The site addressed here mixes acidic side chains with exposed aliphatic and aromatic ones, mostly on β-strands and their connecting loops. A binder must therefore cover nonpolar surface without stranding charged groups away from water or a polar partner. The target is a chagasin domain-containing protein of proteinase inhibitor family I42, from Bacillaceae, and the binder is a 117-residue nanobody (VHH).

Target sequence: MIMKVVNEKDNGKAITLKVHETLVINLRENASTGFTWLEEITPNQILLLEKEDFVQNTFILGRSTIHRWFYKGIKPGQKKVRYIYQRPWQKDKFGEKEFEINIYVSV

Starting nanobody sequence: QLQLVESGGGLVQAGGSLRLSCTASGSAYIMGWFRQGPGKEREFVASIYVRAGKPYYVDSVKGRFTISRDNAKNTLYLQMNSLKSEDTAVYYCAARVYYRGNIEDHWGKGTRVTVSS

Predicted complex (target, then binder):
């Protein structure tokens, strides 16, 4: 089973995925700053979110964390997923940076 | 419009426990608890990623408070143990969503917790 991985360097790119293949989206966070990635809520019948977790980078004393989303292609189509890096509950409701990727699912 | 309804506040003696509940009318990505003590600004207590279940706590409550969520009931909990007089506050449930390109914050009306010595 093929697994594709994307990270911040892939911002704005298009990714192809076959039904039953997995896409992993890896976005870095500095948890000590209170900033975290927030996924946009949209209807999604093309991708199934199988897992969302955090992996701590133990080699960096800056306490870097990788926020991961595991998506499986379940239906042919196109879906754009978007994320905003923001500090929850701040008066400024706009994020510091954004990430998006276009996902094309085929049989 | 996402609505948040808190319950479970009350009067408790120091060293005691309370469990707060917050029922949400819809989906949120991050939920949390804030509190406002007499004469103080509202401060962060705890938050959780709804799907990943990853919690975050302010240092003053670590080891005493536990945030959790029942996704089937769309309900957020705050289990408060070893309560201190300093924990006296109105506790607010909060939710953040990213929807149609906008970050939206939603707040409950609050539930009062009083810790007596």
């Amino acid at each position: 089973m093929i697994m594709k991985v994307v990270n911040e360097k892939d911002n704005g790119k298009a990714i192809t995925l076959k039904v039953h293949e997995t896409l992993v989206i890896n976005l870095r966070e500095n948890a000590s700053t209170g900033f975290t990635w927030l996924e946009e809520i949209t209807p999604n019948q093309i991708l199934l979110l199988e897992k969302e977790d955090f992996v701590q980078n133990t080699f960096i004393l800056g306490r870097s964390t990788i926020h991961r989303w595991f998506y499986k292609g379940i239906k042919p189509g196109q879906k754009k997923v978007r994320y905003i890096y923001q500090r929850p509950w701040q008066k400024d409701k706009f994020g510091e940076k954004e990430f998006e990727i276009n996902i094309y699912v085929s049989v | 419009q996402l609505q948040l309804v808190e319950s479970g506040g009350g009067l408790v003696q120091a060293g005691g426990s309370l469990r707060l509940s917050c029922t949400a009318s819809g989906s949120a990505y991050i939920m949390g608890w804030f509190r406002q003590g007499p004469g103080k600004e509202r401060e962060f207590v705890a938050s959780i990623y709804v799907r990943a279940g990853k919690p975050y706590y302010v240092d003053s409550v670590k080891g005493r408070f536990t945030i959790s969520r029942d996704n089937a009931k769309n309900t957020l909990y705050l289990q408060m143990n070893s309560l201190k007089s300093e924990d006296t506050a109105v506790y607010y449930c909060a939710a953040r969503v990213y929807y149609r390109g906008n970050i939206e914050d939603h707040w409950g009306k609050g539930t009062r917790v009083t810790v007596s010595s």

All structures are computer models, and every effect on binding is predicted from them rather than measured. Numbering is sequential along each chain and follows no antibody scheme. Each trial makes one replacement in the best design so far, called the parent sequence.

In trial 1, R96T is computed to be strongly positive for binding relative to the starting sequence. Binder Arg96 rests against target Leu38, Pro88 and Trp89 and hydrogen-bonds to Gln86 and the Arg87 backbone. Threonine keeps the Leu38 and Trp89 contacts and hydrogen-bonds to Trp89 instead. That tryptophan also gains packing from binder Ser47 and a backbone hydrogen bond from Ala95, while binder Tyr56 reaches target Ala31. The shorter side chain plausibly lets the indole settle more deeply against the nanobody. R96T is carried forward.

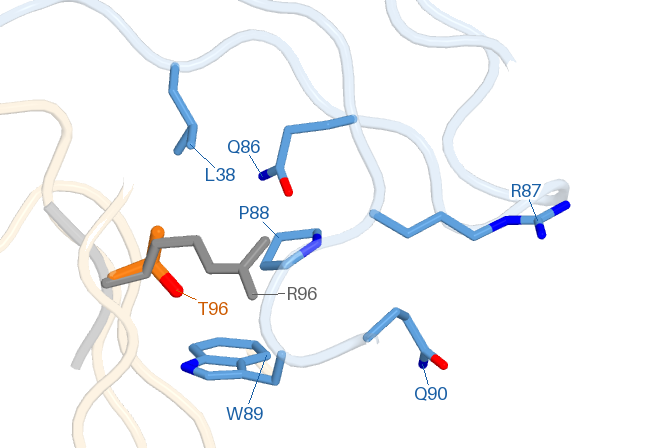
R96T beside target Leu38, Gln86, Pro88 and Trp89, with the old side chain in gray, the new one in orange and target residues in blue. In every panel, a dashed line is a polar contact in that particular model; only those that persist from model to model count as bonds in the text.

With I103W, in trial 2, the predicted hold on the target is essentially unchanged. Isoleucine contacts target Leu38, Ile84 and Gln86, whereas tryptophan lies along Leu38, Glu39 and Glu40 and hydrogen-bonds to Glu40. Binder Tyr29 trades its hydrogen-bond partners for target backbone groups, and binder Val97 leaves target Ile41. Gains and losses appear to cancel, and the parent sequence stands.

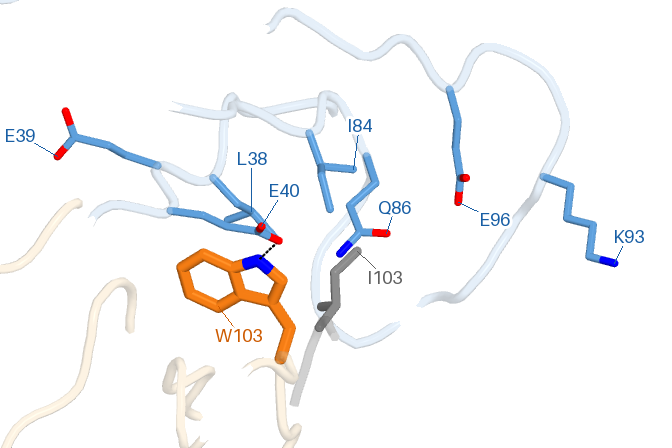
I103W with target Leu38, Glu39, Glu40, Ile84 and Gln86.

The M31I variant of trial 3, set against the parent sequence, is predicted to be a roughly equivalent binder. Methionine only grazes target Trp89, and isoleucine makes no lasting contact. Binder Ser47 loses its packing on that tryptophan at no evident cost. The position seems peripheral, and Met31 stays.

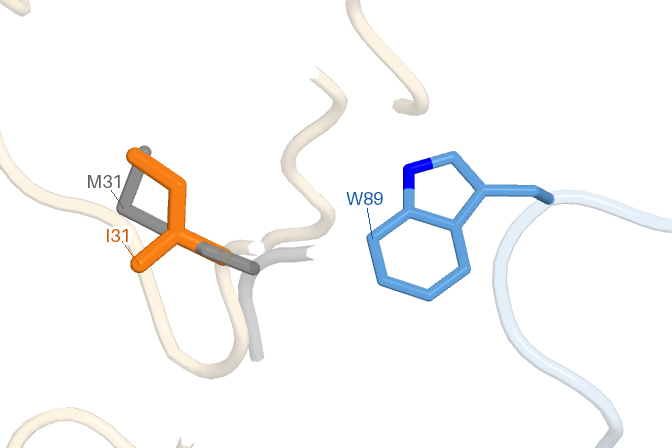
M31I near target Trp89.

Per the model, Y98R in trial 4 probably impairs recognition severely. Binder Tyr98 lies against target Leu38, Glu39, Glu40, Tyr83 and Ile84, and its backbone hydrogen-bonds to that of Ile41. The arginine variant cannot be placed reliably, so its contacts are unknown. A positive charge near glutamates apparently does not make up for the broad ring, and the replacement is dropped.

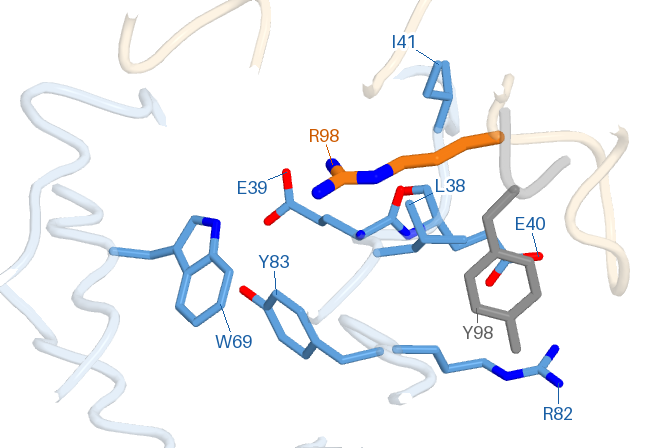
Y98R, with the variant laid onto the earlier design's pose, among target Leu38, Glu39, Glu40, Ile41 and Tyr83.

In trial 5, A94S is computed to be negative for binding and is not kept. Serine retains alanine's contact with target Trp89 and adds a hydrogen bond to it, but the tryptophan loses its bond to the binder Ala95 backbone and its packing on binder Thr96. The hydroxyl may draw the indole out of a better arrangement, so an added hydrogen bond need not be a net gain.

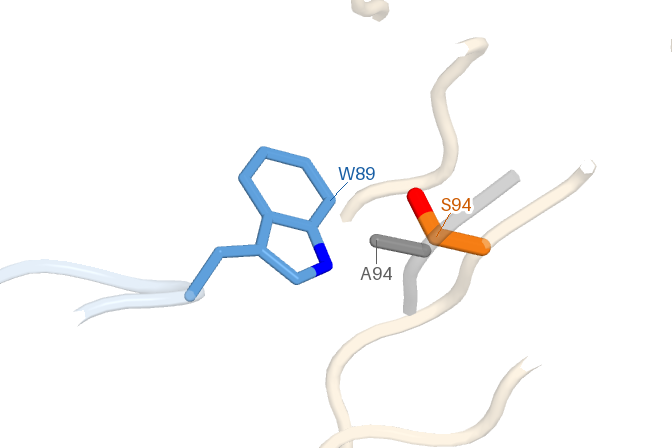
A94S beside target Trp89.

With Y49N, in trial 6, the modelled hold on the target tightens. In the parent sequence, binder Tyr49 hydrogen-bonds to target Glu29 and packs against it, Thr36, Phe54 and His67. Asparagine keeps only the Phe54 contact and hydrogen-bonds to target Glu52, against which binder Arg51 now also packs. The compact amide may help organize the polar contacts around this glutamate, outweighing the surface given up. Y49N joins R96T in the parent sequence.

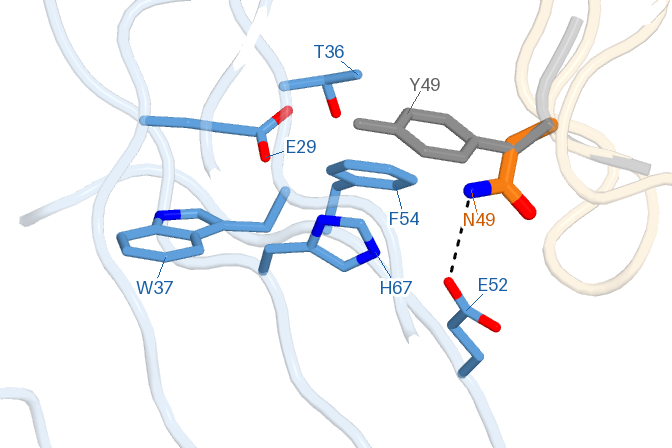
Y49N with target Glu29, Thr36, Glu52, Phe54 and His67.

The Y98E variant of trial 7 is predicted to be a far weaker binder than this new parent sequence and is discarded. The model finds no dependable bound arrangement for it. A likely explanation is that glutamate removes the ring's packing while bringing negative charge toward target Glu39 and Glu40. Since arginine also fares badly, the sign of the charge cannot be the whole cause.

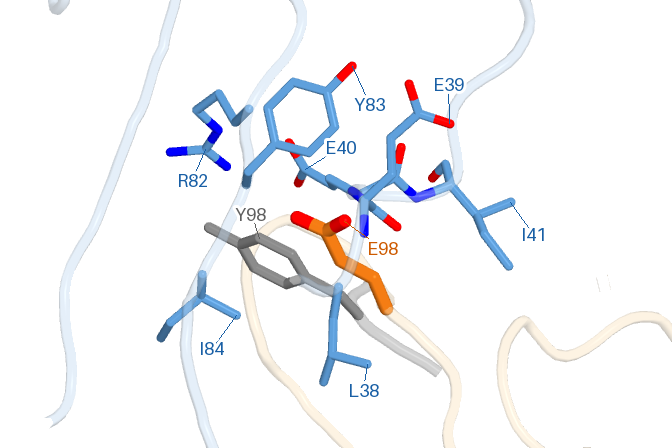
Y98E, with the variant laid onto the earlier design's pose, among target Leu38, Glu39, Glu40, Tyr83 and Ile84.

Per the model, A94L in trial 8 probably impairs recognition. Leucine still touches target Trp89, and binder Ile30, Phe44 and Tyr99 pick up contacts with target Pro88, Trp89 and Ile41, respectively. However, binder Trp107 leaves the tryptophan, and the Ala95 backbone hydrogen bond disappears, as it does with serine. This suggests little room for anything beyond a methyl group, and the binder keeps Ala94.

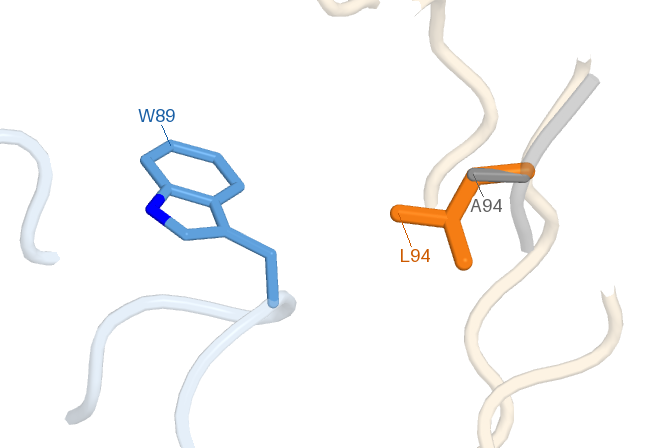
A94L beside target Trp89.

In trial 9, Y98Q is computed to be negative for binding. Glutamine offers a hydrogen bond to the target Glu39 backbone in place of tyrosine's extensive packing and its backbone pairing with target Ile41. Binder Tyr29 also switches from target Glu52 and Trp69 to the Glu39 backbone, and binder Ile30 loses target Leu38. A flexible amide seems unable to cover this patch, and the parent sequence is retained.

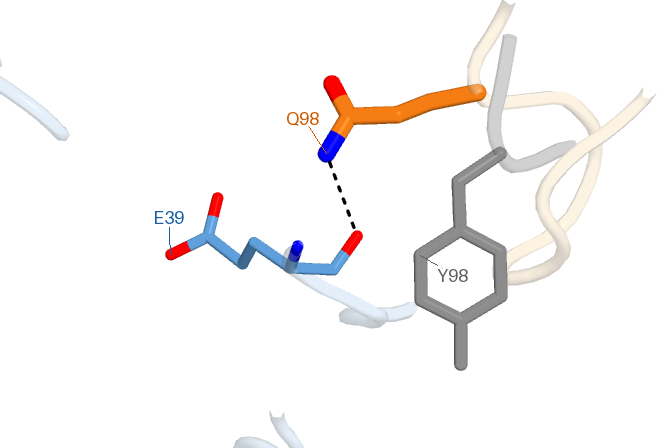
Y98Q near target Glu39, with the old binder laid onto the new pose.

With Y98H, in trial 10, the predicted hold loosens greatly. Like glutamine, histidine bonds to the target Glu39 backbone without reproducing tyrosine's contacts, and binder Tyr29 changes partners in the same way. Binder Tyr56 gains contacts with target Ser32 and Gly34, while binder Arg51 stops packing on target Glu52. A smaller, more polar ring appears insufficient, so tyrosine stays.

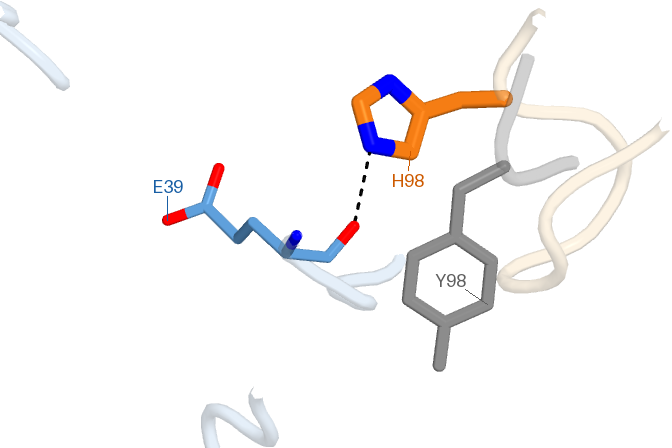
Y98H near target Glu39, with the old binder laid onto the new pose.

The A95F variant of trial 11 is expected to be a much weaker binder than the parent sequence and is set aside. Alanine hydrogen-bonds to target Trp89 through its backbone, whereas phenylalanine hardly meets that residue. Binder Ile103 also loses target Ile84, although binder Ile30 gains target Pro88. The bulky ring probably displaces the main chain, which would explain how a side-chain change breaks a backbone interaction.

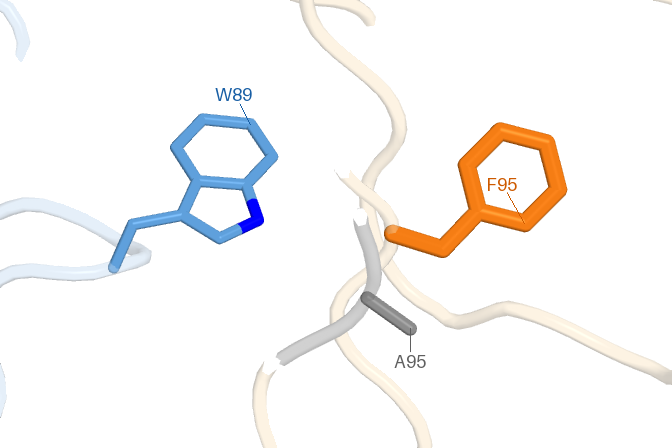
A95F beside target Trp89.

Per the model, G101P in trial 12 probably leaves recognition intact. Glycine's backbone hydrogen bond to target Glu40 is lost, and proline, which has no amide hydrogen, forms no persistent contact. Binder Tyr99 and Arg100 gain packing on target Ile41 and Glu40, respectively, although Arg100 also approaches the like-charged target Arg82. These changes may offset one another, and the replacement is not adopted.

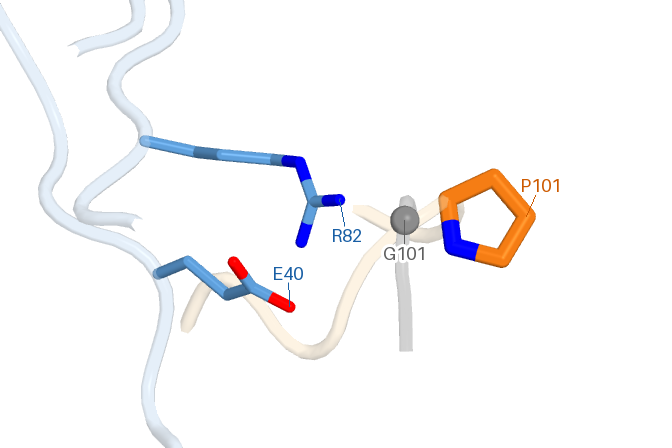
G101P with target Glu40 and Arg82.

In trial 13, I30T is computed to be strongly negative for binding. Binder Ile30 bridges target Leu38 and Trp89, while the threonine variant yields no trustworthy pose from which to read contacts. Threonine is also β-branched but is smaller and polar, so it presumably fills this hydrophobic space poorly. Isoleucine is retained.

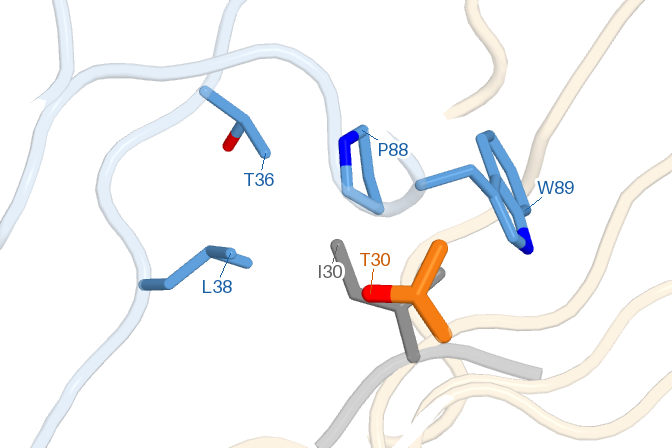
I30T with target Thr36, Leu38, Pro88 and Trp89.

With Y29V, in trial 14, the modelled hold loosens sharply. Binder Tyr29 packs against target Leu38 and Glu39 and hydrogen-bonds to Glu52 and Trp69, whereas valine keeps no stable contact. Contacts elsewhere rearrange, with binder Ala52, Thr96 and Val97 each losing packing while Ile30 and Tyr98 gain some. Valine seems too short to span the gap and has no hydroxyl, so the parent sequence stands.

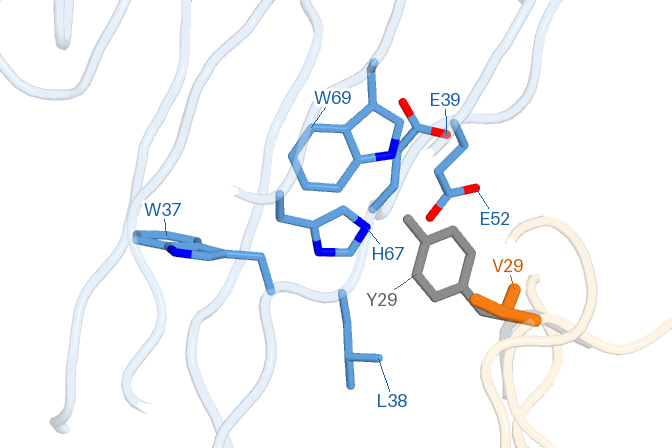
Y29V with target Leu38, Glu39, Glu52 and Trp69.

The Y99P variant of trial 15 is predicted to be a far weaker binder and is rejected. Tyrosine only brushes target Glu40 and Ile41, and proline has no steady partner, so direct contacts do not explain the size of the effect. Proline may distort the loop that presents binder Tyr98. Consistent with a wider shift, binder Tyr29 loses its bonds to target Glu52 and Trp69, and binder Thr96 leaves target Pro88.

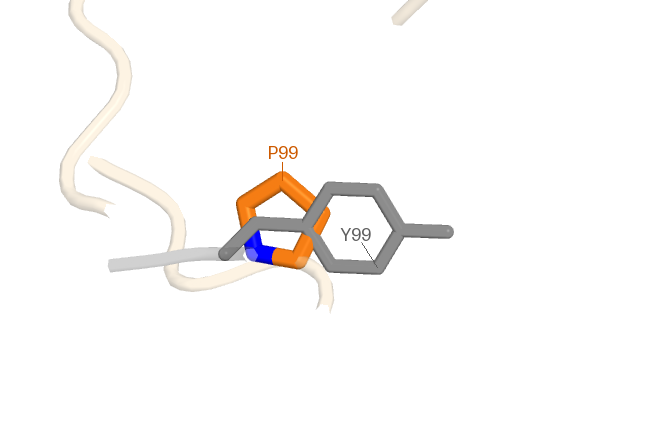
Y99P, with the old binder laid onto the new pose and no target residue close enough to be drawn.

Per the model, I30F in trial 16 probably impairs recognition severely. Phenylalanine keeps isoleucine's contacts with target Leu38 and Trp89 and adds Thr36 and Pro88, so the contacts alone do not account for the result. Taken with I30T, it suggests a space selective for shape as well as hydrophobicity, which a rigid ring may crowd. The binder keeps Ile30.

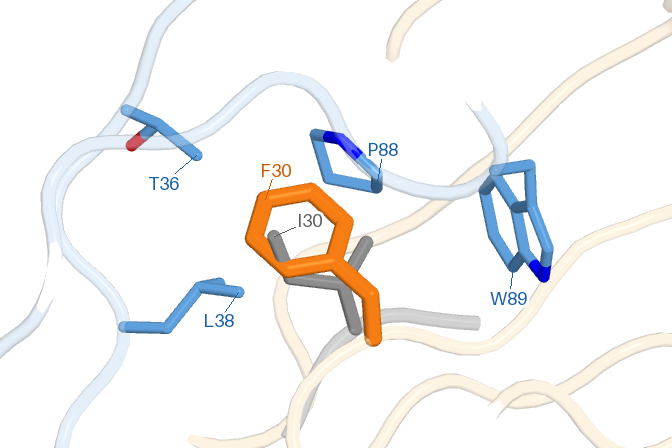
I30F with target Thr36, Leu38, Pro88 and Trp89.

In trial 17, D105A is computed to be negative for binding and is not kept. Aspartate packs against target Trp89 and hydrogen-bonds to its backbone, while alanine scarcely reaches it. New contacts from binder Ile30 and Thr96 to target Pro88 apparently do not replace this polar anchor.

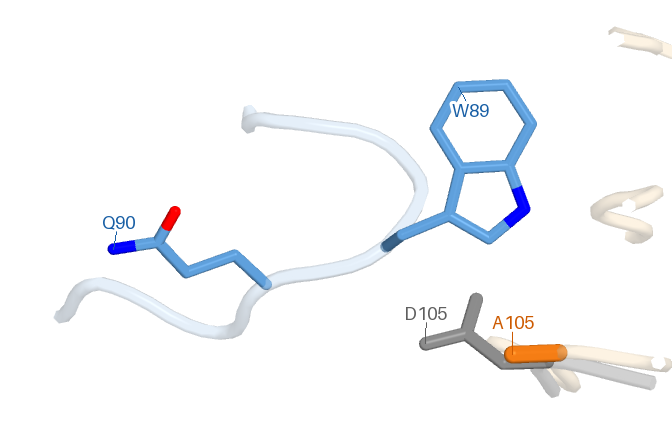
D105A with target Trp89 and Gln90.

The best design overall carries R96T and Y49N. It is predicted to bind far better than the starting nanobody, and its interface is modelled with confidence.

Final nanobody sequence: QLQLVESGGGLVQAGGSLRLSCTASGSAYIMGWFRQGPGKEREFVASINVRAGKPYYVDSVKGRFTISRDNAKNTLYLQMNSLKSEDTAVYYCAATVYYRGNIEDHWGKGTRVTVSS

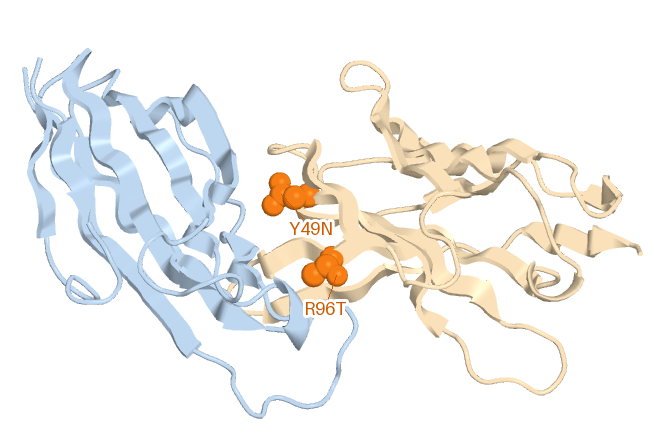
The whole final complex, with the target in pale blue, the binder in pale orange and the side chains changed by R96T and Y49N as orange spheres.

The predictions favor a binder that closely encloses target Trp89. On the nanobody, this calls for a short hydrogen-bonding threonine at 96, alanines at 94 and 95, and an aspartate at 105 to engage the target backbone. Binder position 30 suits a medium-sized aliphatic side chain that links this tryptophan to target Leu38. Along the target stretch from Leu38 to Ile41, binder Tyr29 and Tyr98 supply broad aromatic packing together with hydrogen bonds. Around target Glu52, the models prefer a compact asparagine at binder position 49, beside Arg51, whose salt bridges to target Glu39 and Glu52 are modelled but not tested by replacement.

Binder positions 31, 101 and 103 tolerate the replacements tried, without predicted gain. The predictions argue against charged or smaller polar residues at 98, a short side chain at 29, a polar or aromatic one at 30, enlargement of 94 or 95, proline at 99, and removal of the carboxylate at 105.